# Side-chain changes in a minibinder against a MarR family regulator

The target was a MarR family winged helix-turn-helix transcriptional regulator from Streptomycetaceae. Its site was a mostly helical surface, with aromatic and aliphatic side chains alongside charged ones.

Target sequence: MARQSKAPGEPSPSEAGPVWLRQSIAPKLRLVAKESRTFFEEELSQSGATFATWTTLATLKLEGPMIQRALAKFLSIEGPTLSRHLEAMERRGLVARNREGSDRRAATVALTPEGEQMCTAIEAVALKSQEQMLAGLSGDDIQLLGTLLDRILANVTSR

Starting binder, 87 residues: SSADFEFFENGDDEEDEEAEEEAEQLLRAMLRRLKERKRKAKPGDGAAAARLLDNARYLYFLAFYFSAHFPDSSIFEEAAEFYGELQ

Predicted structure:
């Protein structure tokens, strides 16, 4: 990826132009965003859940219990595909289906306590990972960094 | 790592790109639903505000983790902006 080397004849500060160019702010922001995302994804992998699992959990957390047909529509997937996916999630204890109706696709899908706990795990992983990313920064450092990033964001958006 | 970014089981390798587009649209639908709930929230309903904040926070982290699959999408930035507006 980035190569750490010094080119011979590096220009003096008075000849290199503005400070932000010499500090390479834009490349730093891009690299930090990329590498921190990779770091967080690796931390999440320890939870053992797929994207399909996380999005199904999120939908049930957001909407509450749902009829299976409605869940398939919300997730934009075919009924048989969702049914197989839900069966796998049931085997893991993450969701429960209630078939009080006669229509199999009318079963109500809800999070179990284990499914709710899994939703909490994504937040815990994210918080732990952010603490690691910010290690060595004081509270004042973090507050200033947030303010500076907000200002940069405002400069490059319509605010 | 066994962090499995496999999308819904209707995809093999050739269908993963289609599943990624569907997943991006799902995150957008979730964001749209939360924005609608904010617009309909009654002033001073603290319980509704707390649920909205909690759900926006969850969507923010979900979008953050999966944004690598949507490099040309602004979904993470939009979710982050919305979450920030609620704080």
């Amino acid at each position: 990826m980035a190569r750490q080397s010094k080119a011979p004849g590096e220009p003096s500060p008075s000849e290199a132009g503005p400070v932000w160019l010499r500090q390479s702010i834009a490349p730093k922001l891009r690299l930090v965003a990329k590498e921190s995302r990779t770091f967080f994804e690796e931390e999440l992998s320890q939870s053992g859940a797929t994207f399909a699992t996380w999005t199904t959990l999120a939908t049930l957390k957001l909407e509450g219990p749902m009829i299976q047909r409605a869940l398939a529509k919300f997730l934009s997937i075919e009924g048989p595909t969702l049914s197989r996916h839900l069966e796998a999630m049931e085997r893991r204890g993450l969701v429960a289906r209630n078939r009080e109706g006669s229509d199999r696709r009318a079963a109500t899908v809800a999070l179990t306590p284990e499914g709710e706990q899994m939703c909490t795990a994504i937040e815990a992983v994210a918080l732990k990972s952010q603490e690691q990313m910010l290690a060595g920064l004081s509270g004042d450092d973090i507050q200033l960094l947030g303010t500076l990033l907000d200002r940069i964001l405002a400069n490059v958006t319509s605010r | 790592s066994s962090a499995d970014f496999e999308f819904f089981e209707n995809g093999d390798d050739e269908e993963d790109e289609e599943a990624e587009e569907e997943a991006e649209q799902l995150l957008r639908a979730m964001l749209r639903r939360l924005k609608e709930r904010k617009r309909k929230a009654k002033p001073g309903d603290g319980a509704a505000a707390a649920r909205l904040l909690d759900n926006a926070r969850y969507l923010y982290f979900l979008a953050f983790y999966f944004s690598a699959h949507f490099p040309d999408s602004s979904i993470f930035e939009e979710a982050a902006e919305f979450y920030g507006e609620l704080q």

Initially, the binder's helix 1 touched target F51, helix 2 lay against target L62, E63 and F74, and helix 3 reached target residues including F40, K61 and A126. All structures and outcomes here were computed, and no affinity was measured. Each variant was made from, and compared with, the working design, meaning the best so far.

## 1. R57->V

With R57->V in helix 3, the modelled interface deteriorated. The arginine had only grazed target L127, and the variant could not be placed reliably, so contacts did not explain the result. Valine's branching near the backbone may have suited the helix poorly. R57 was retained.

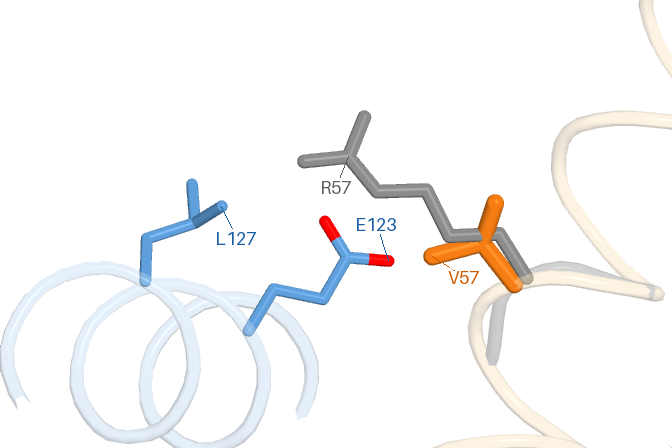
R57->V near target E123 and L127, with the variant laid onto the earlier pose, the old side chain gray, the new one orange and target residues blue. The close-ups each come from a single predicted structure, whose polar contacts are dashed; the description keeps to bonds found in a majority of the models.

## 2. F64->I and Y65->E

Combining F64->I and Y65->E in helix 3 made the design less likely to bind, by the model. F64 had rested on target F40, while Y65 had contacted target L44, I122 and A126 and hydrogen-bonded to the A126 backbone. No dependable pose emerged afterward. A charge in this nonpolar patch was plausibly costly, but the changes were not separated. Both were dropped.

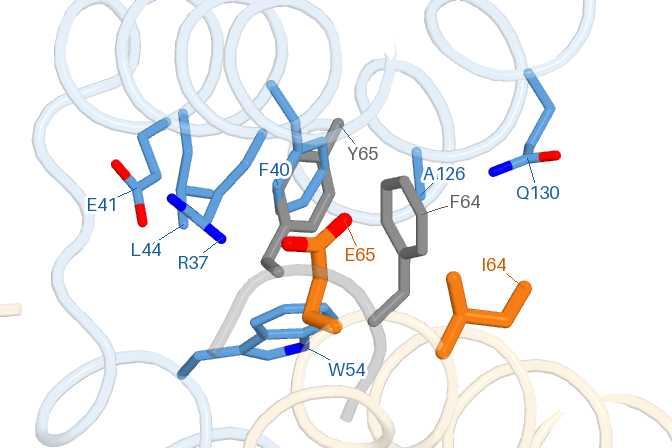
F64->I and Y65->E among target residues including F40, L44 and A126.

## 3. A29->R

The modelled interface improved greatly with A29->R in helix 2. Alanine had made no consistent contact, whereas arginine lay against target F74 and hydrogen-bonded to its backbone. The pose shifted, bringing binder R33 onto target F74 and binder L62 onto target W54. A long side chain with a hydrogen-bonding tip probably helped anchor the helix. The change was carried forward.

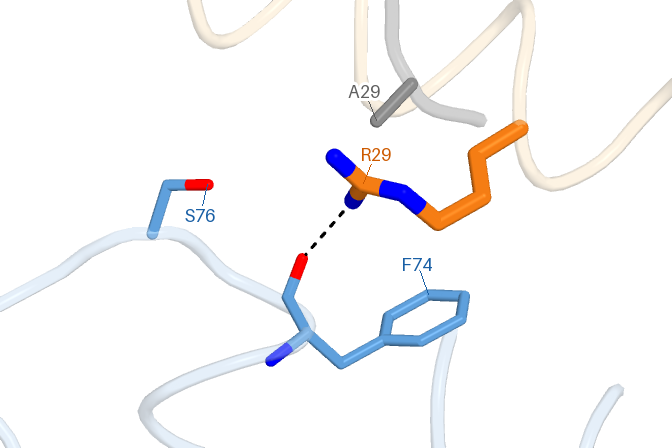
A29->R beside target F74 and S76.

## 4. L34->I

L34->I in helix 2 left the modelled interface essentially unchanged. Both side chains rested against target L62, suggesting that this contact tolerated a different shape of similar nonpolar bulk. The working design kept L34.

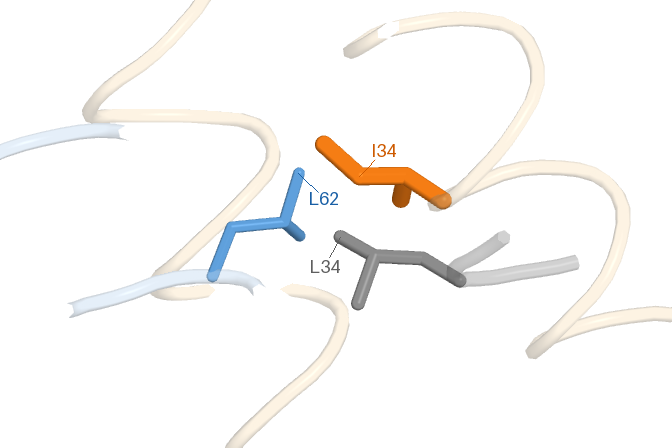
L34->I beside target L62.

## 5. L62->Q

After L62->Q in the binder's helix 3, the design was far less likely to bind, by the model. Leucine had packed against target W54, while glutamine met target A58 instead. The likely cost was losing nonpolar contact with the tryptophan ring and introducing an amide with no hydrogen-bond partner on the target. Leucine stayed.

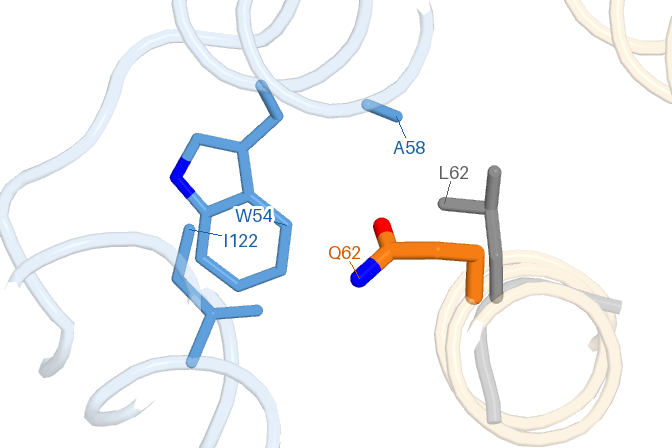
Binder L62->Q with target W54, A58 and I122.

## 6. R29->L

R29->L in helix 2 caused the modelled interface to deteriorate sharply. Leucine still touched target F74 but could not supply arginine's hydrogen bond to that residue's backbone, and binder F64 lost contact with target Q130. Packing alone thus appeared insufficient at position 29, and R29 was kept.

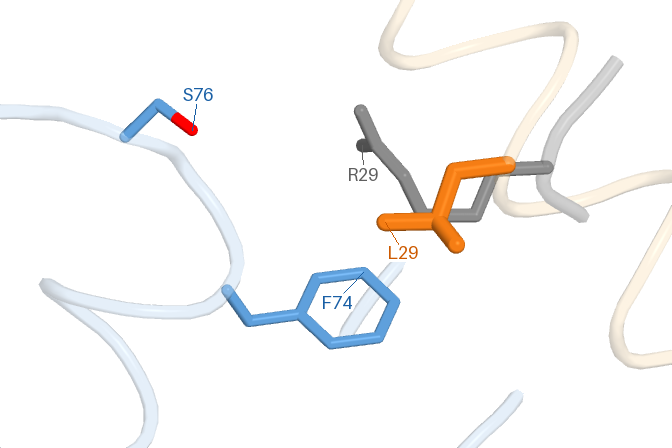
R29->L next to target F74 and S76.

## 7. D4->W

The variant carrying D4->W in helix 1 was more likely to bind, by the model. Aspartate had lacked a stable partner. Tryptophan contacted target F51, A52, L75 and I77 and hydrogen-bonded to the L75 backbone, its broad ring apparently suiting this nonpolar patch. In the shifted pose, binder S1 and S2 formed hydrogen bonds with target E78, although binder R33 left target F74. W4 joined the working design.

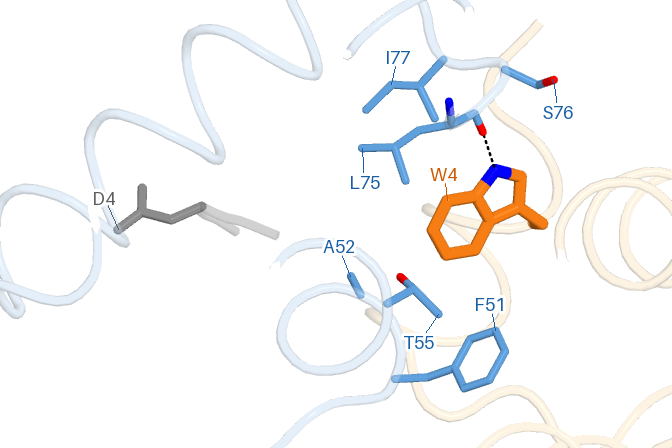
D4->W near target F51, A52, L75 and I77, with the old binder laid onto the new pose.

## 8. F5->H and H69->N

When F5->H in helix 1 was paired with H69->N in helix 3, the modelled interface deteriorated. F5 had contacted target A52, I77, T81 and H85. Histidine kept I77 and T81 and hydrogen-bonded to the target E78 backbone, while binder S1 and S2 lost their bonds to E78. Position 69 switched its hydrogen bond from target E41 to target R37. Reduced nonpolar packing at position 5 may have contributed, though neither change was tested alone. Neither was kept.

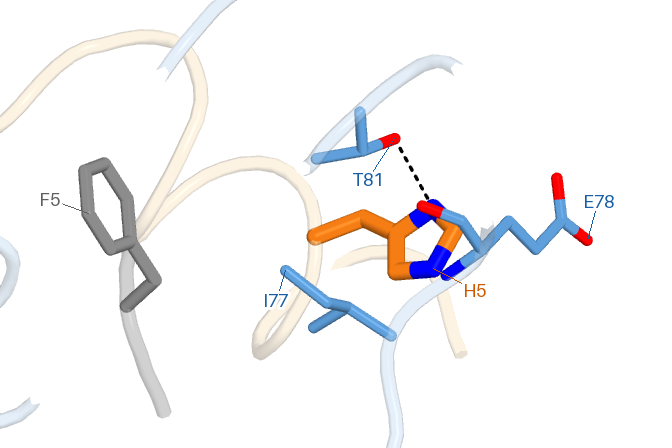
F5->H near target I77, E78 and T81, with the old binder laid onto the new pose.

## 9. R57->Y and F61->N

With R57->Y and F61->N in helix 3, the design was about as likely to bind as before, by the model. Tyrosine stayed against target E123 without arginine's salt bridge. Asparagine preserved phenylalanine's contacts with target W54 and A126, but not L127. Gains elsewhere, including a hydrogen bond from binder N55 to target K61, may have offset these losses. The pair was not adopted.

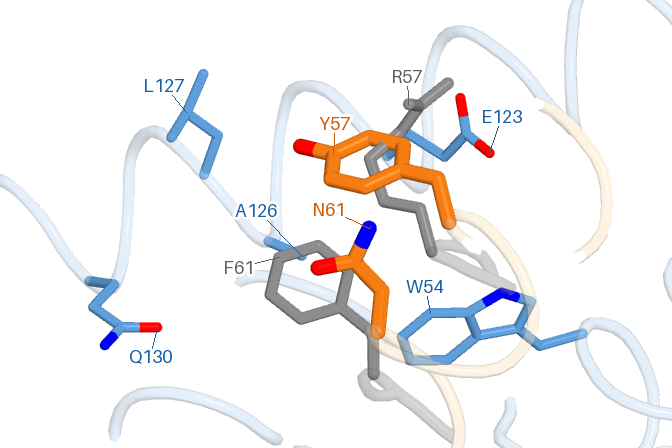
R57->Y and F61->N with target W54, E123, A126, L127 and Q130.

## 10. F5->G

F5->G in helix 1 made binding less likely, by the model. Glycine maintained none of the ring's contacts with target A52, I77, T81 and H85, and the binder's N-terminal serines again let go of target E78. The phenyl ring probably helped seat this end of the binder, and glycine may also have loosened the helix. F5 remained.

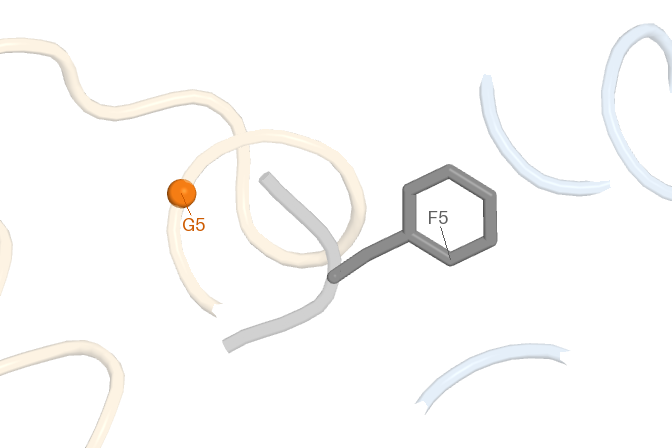
F5->G with the old binder laid onto the new pose and no target residue near enough to draw.

## 11. Y58->Q

Following Y58->Q in helix 3, the modelled interface improved. Tyrosine had packed among target W54, K61, C119 and E123, whereas glutamine hydrogen-bonded to W54 and E123. An amide can both accept a hydrogen bond from an indole and donate one to a carboxylate, which may explain its fit here. Q58 was carried forward.

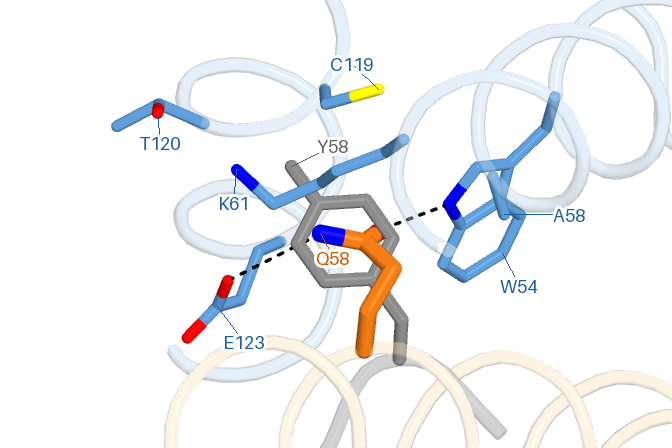
Y58->Q among target residues including W54, K61, C119 and E123.

## 12. R37->H

The modelled interface held about level with R37->H in the binder's helix 2. Histidine still lay against target L62 but lost arginine's hydrogen bond to that backbone and its salt bridge with target E63. Those links were perhaps dispensable, or balanced by new packing of binder R33 on target F74 and binder N55 on target K61. Arginine was retained.

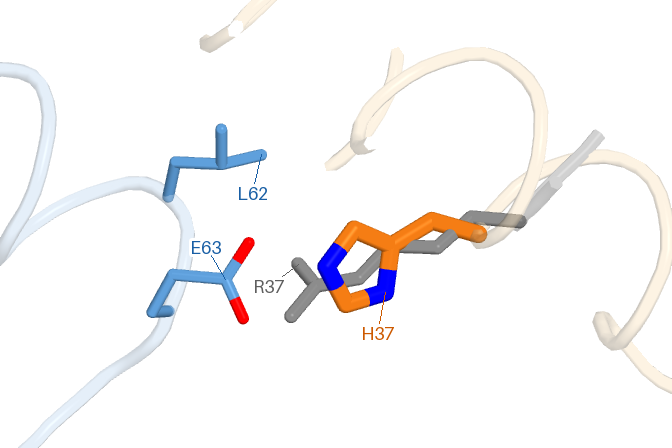
Binder R37->H beside target L62 and E63.

## 13. Y65->L

Y65->L in helix 3 made binding neither clearly more nor less likely, by the model. Tyrosine had contacted target E41, L44, F51 and W54. Leucine kept L44 and otherwise settled against target F40, I122, V125 and A126, while binder Q58 lost its hydrogen bond to target W54. One hydrophobic arrangement seemed able to replace another. The working design kept Y65.

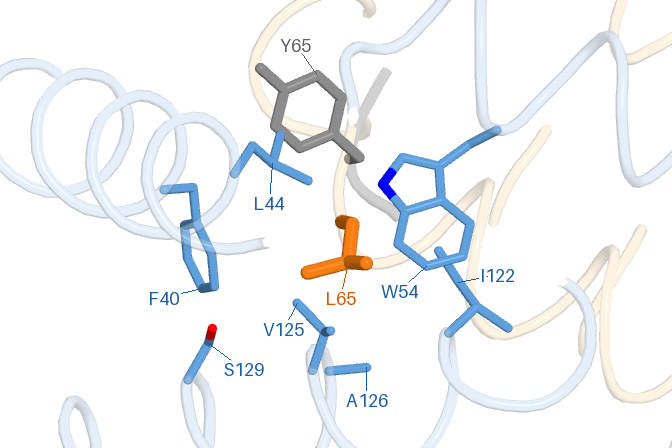
Y65->L among target residues including F40, L44, W54, I122 and A126.

## 14. L26->K

The modelled interface deteriorated severely with L26->K in helix 2. Leucine had nestled against target T55, F74 and L75, and the lysine variant yielded no trustworthy pose. Burying a charge against this largely nonpolar surface was the probable penalty. The change was discarded.

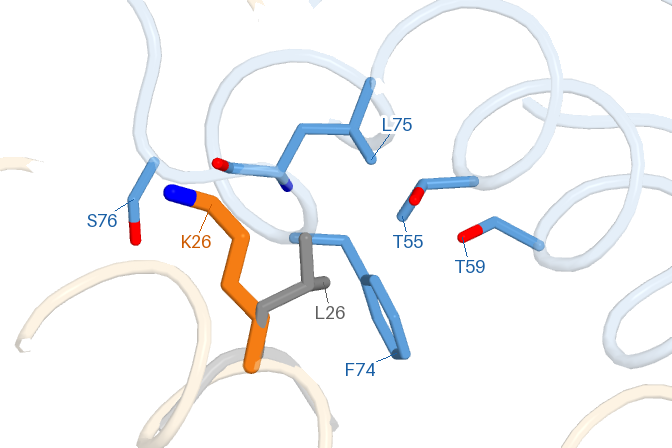
L26->K near target T55, F74 and L75, with the variant laid onto the earlier pose.

## 15. D54->Q and A68->L

Together, D54->Q and A68->L in helix 3 made the design more likely to bind, by the model. Aspartate had formed a salt bridge with target K61 but sat near the like charge of target E123, while neutral glutamine only brushed K61. Leucine kept alanine's contact with target R37 and also reached target F40. Relief of repulsion, added packing or both could have been responsible. Both changes were kept.

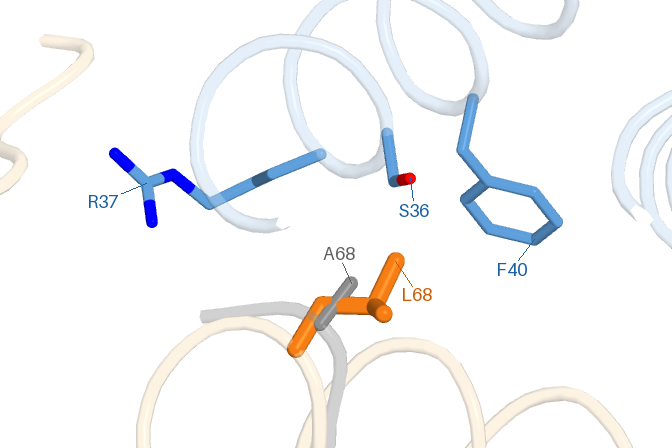
A68->L beside target S36, R37 and F40.

## 16. L62->Y and F64->V

With L62->Y and F64->V in the binder's helix 3, the modelled interface deteriorated greatly. Tyrosine preserved leucine's contacts with target F51, W54 and T55 and added a hydrogen bond to T55. Valine lost phenylalanine's hold on target F40, Q130 and M133. That loss was a plausible cause, but crowding by the larger tyrosine could not be excluded. Both changes were dropped.

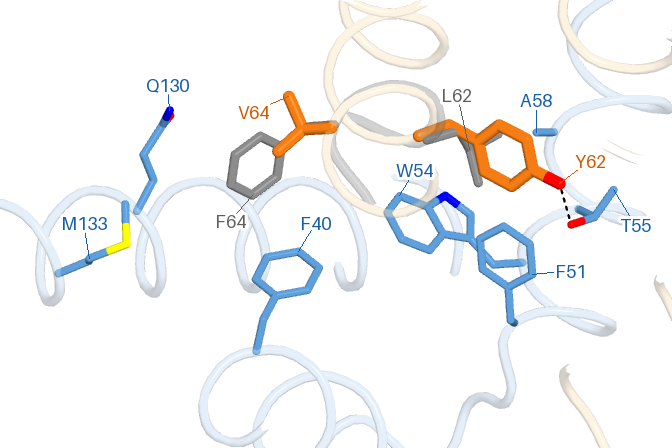
Binder L62->Y and F64->V among target residues including F40, F51, W54, T55, Q130 and M133.

## The resulting design and the target's preferences

The best design overall was variant 15, carrying D4->W, A29->R, D54->Q, Y58->Q and A68->L. Its interface was predicted with confidence, and it was far more likely to bind than the start, by the model.

Final sequence: SSAWFEFFENGDDEEDEEAEEEAEQLLRRMLRRLKERKRKAKPGDGAAAARLLQNARQLYFLAFYFSLHFPDSSIFEEAAEFYGELQ

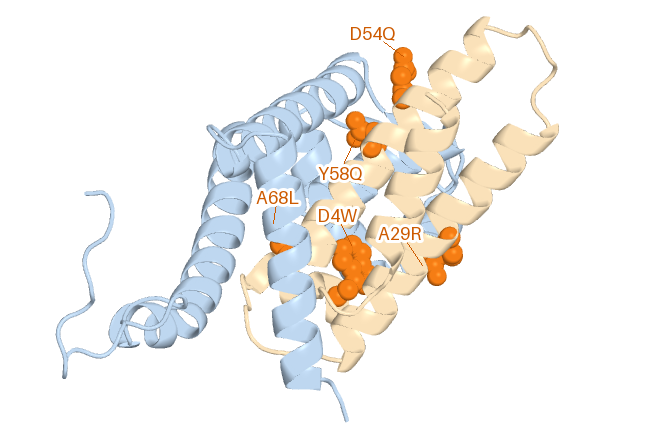
The whole final complex, with the target pale blue, the binder pale orange and side chains differing from the start as orange spheres.

The predictions favored a hydrophobic core, with binder L26 against target T55, F74 and L75, and binder L62 against target F51, W54 and T55. In helix 1, they favored the large aromatics W4 and F5 over the patch around target A52 and I77. Polar side chains were preferred where they reached specific hydrogen-bond partners: binder R29 at the target F74 backbone, and binder Q58 at target W54 and E123.

Support for bulky nonpolar F64 and L68 near target F40, and for a neutral residue at binder position 54, came only from paired changes. Binder positions 34, 37 and 65 tolerated isoleucine, histidine and leucine, respectively, and positions 57 and 61 tolerated tyrosine and asparagine together.

On the binder, the predictions disfavored a charge at position 26, an amide at 62, loss of the hydrogen-bonding side chain at 29, removal of the ring at 5 and valine at 57. Less certainly, they also argued against smaller branched residues at 64 and an acid at 65.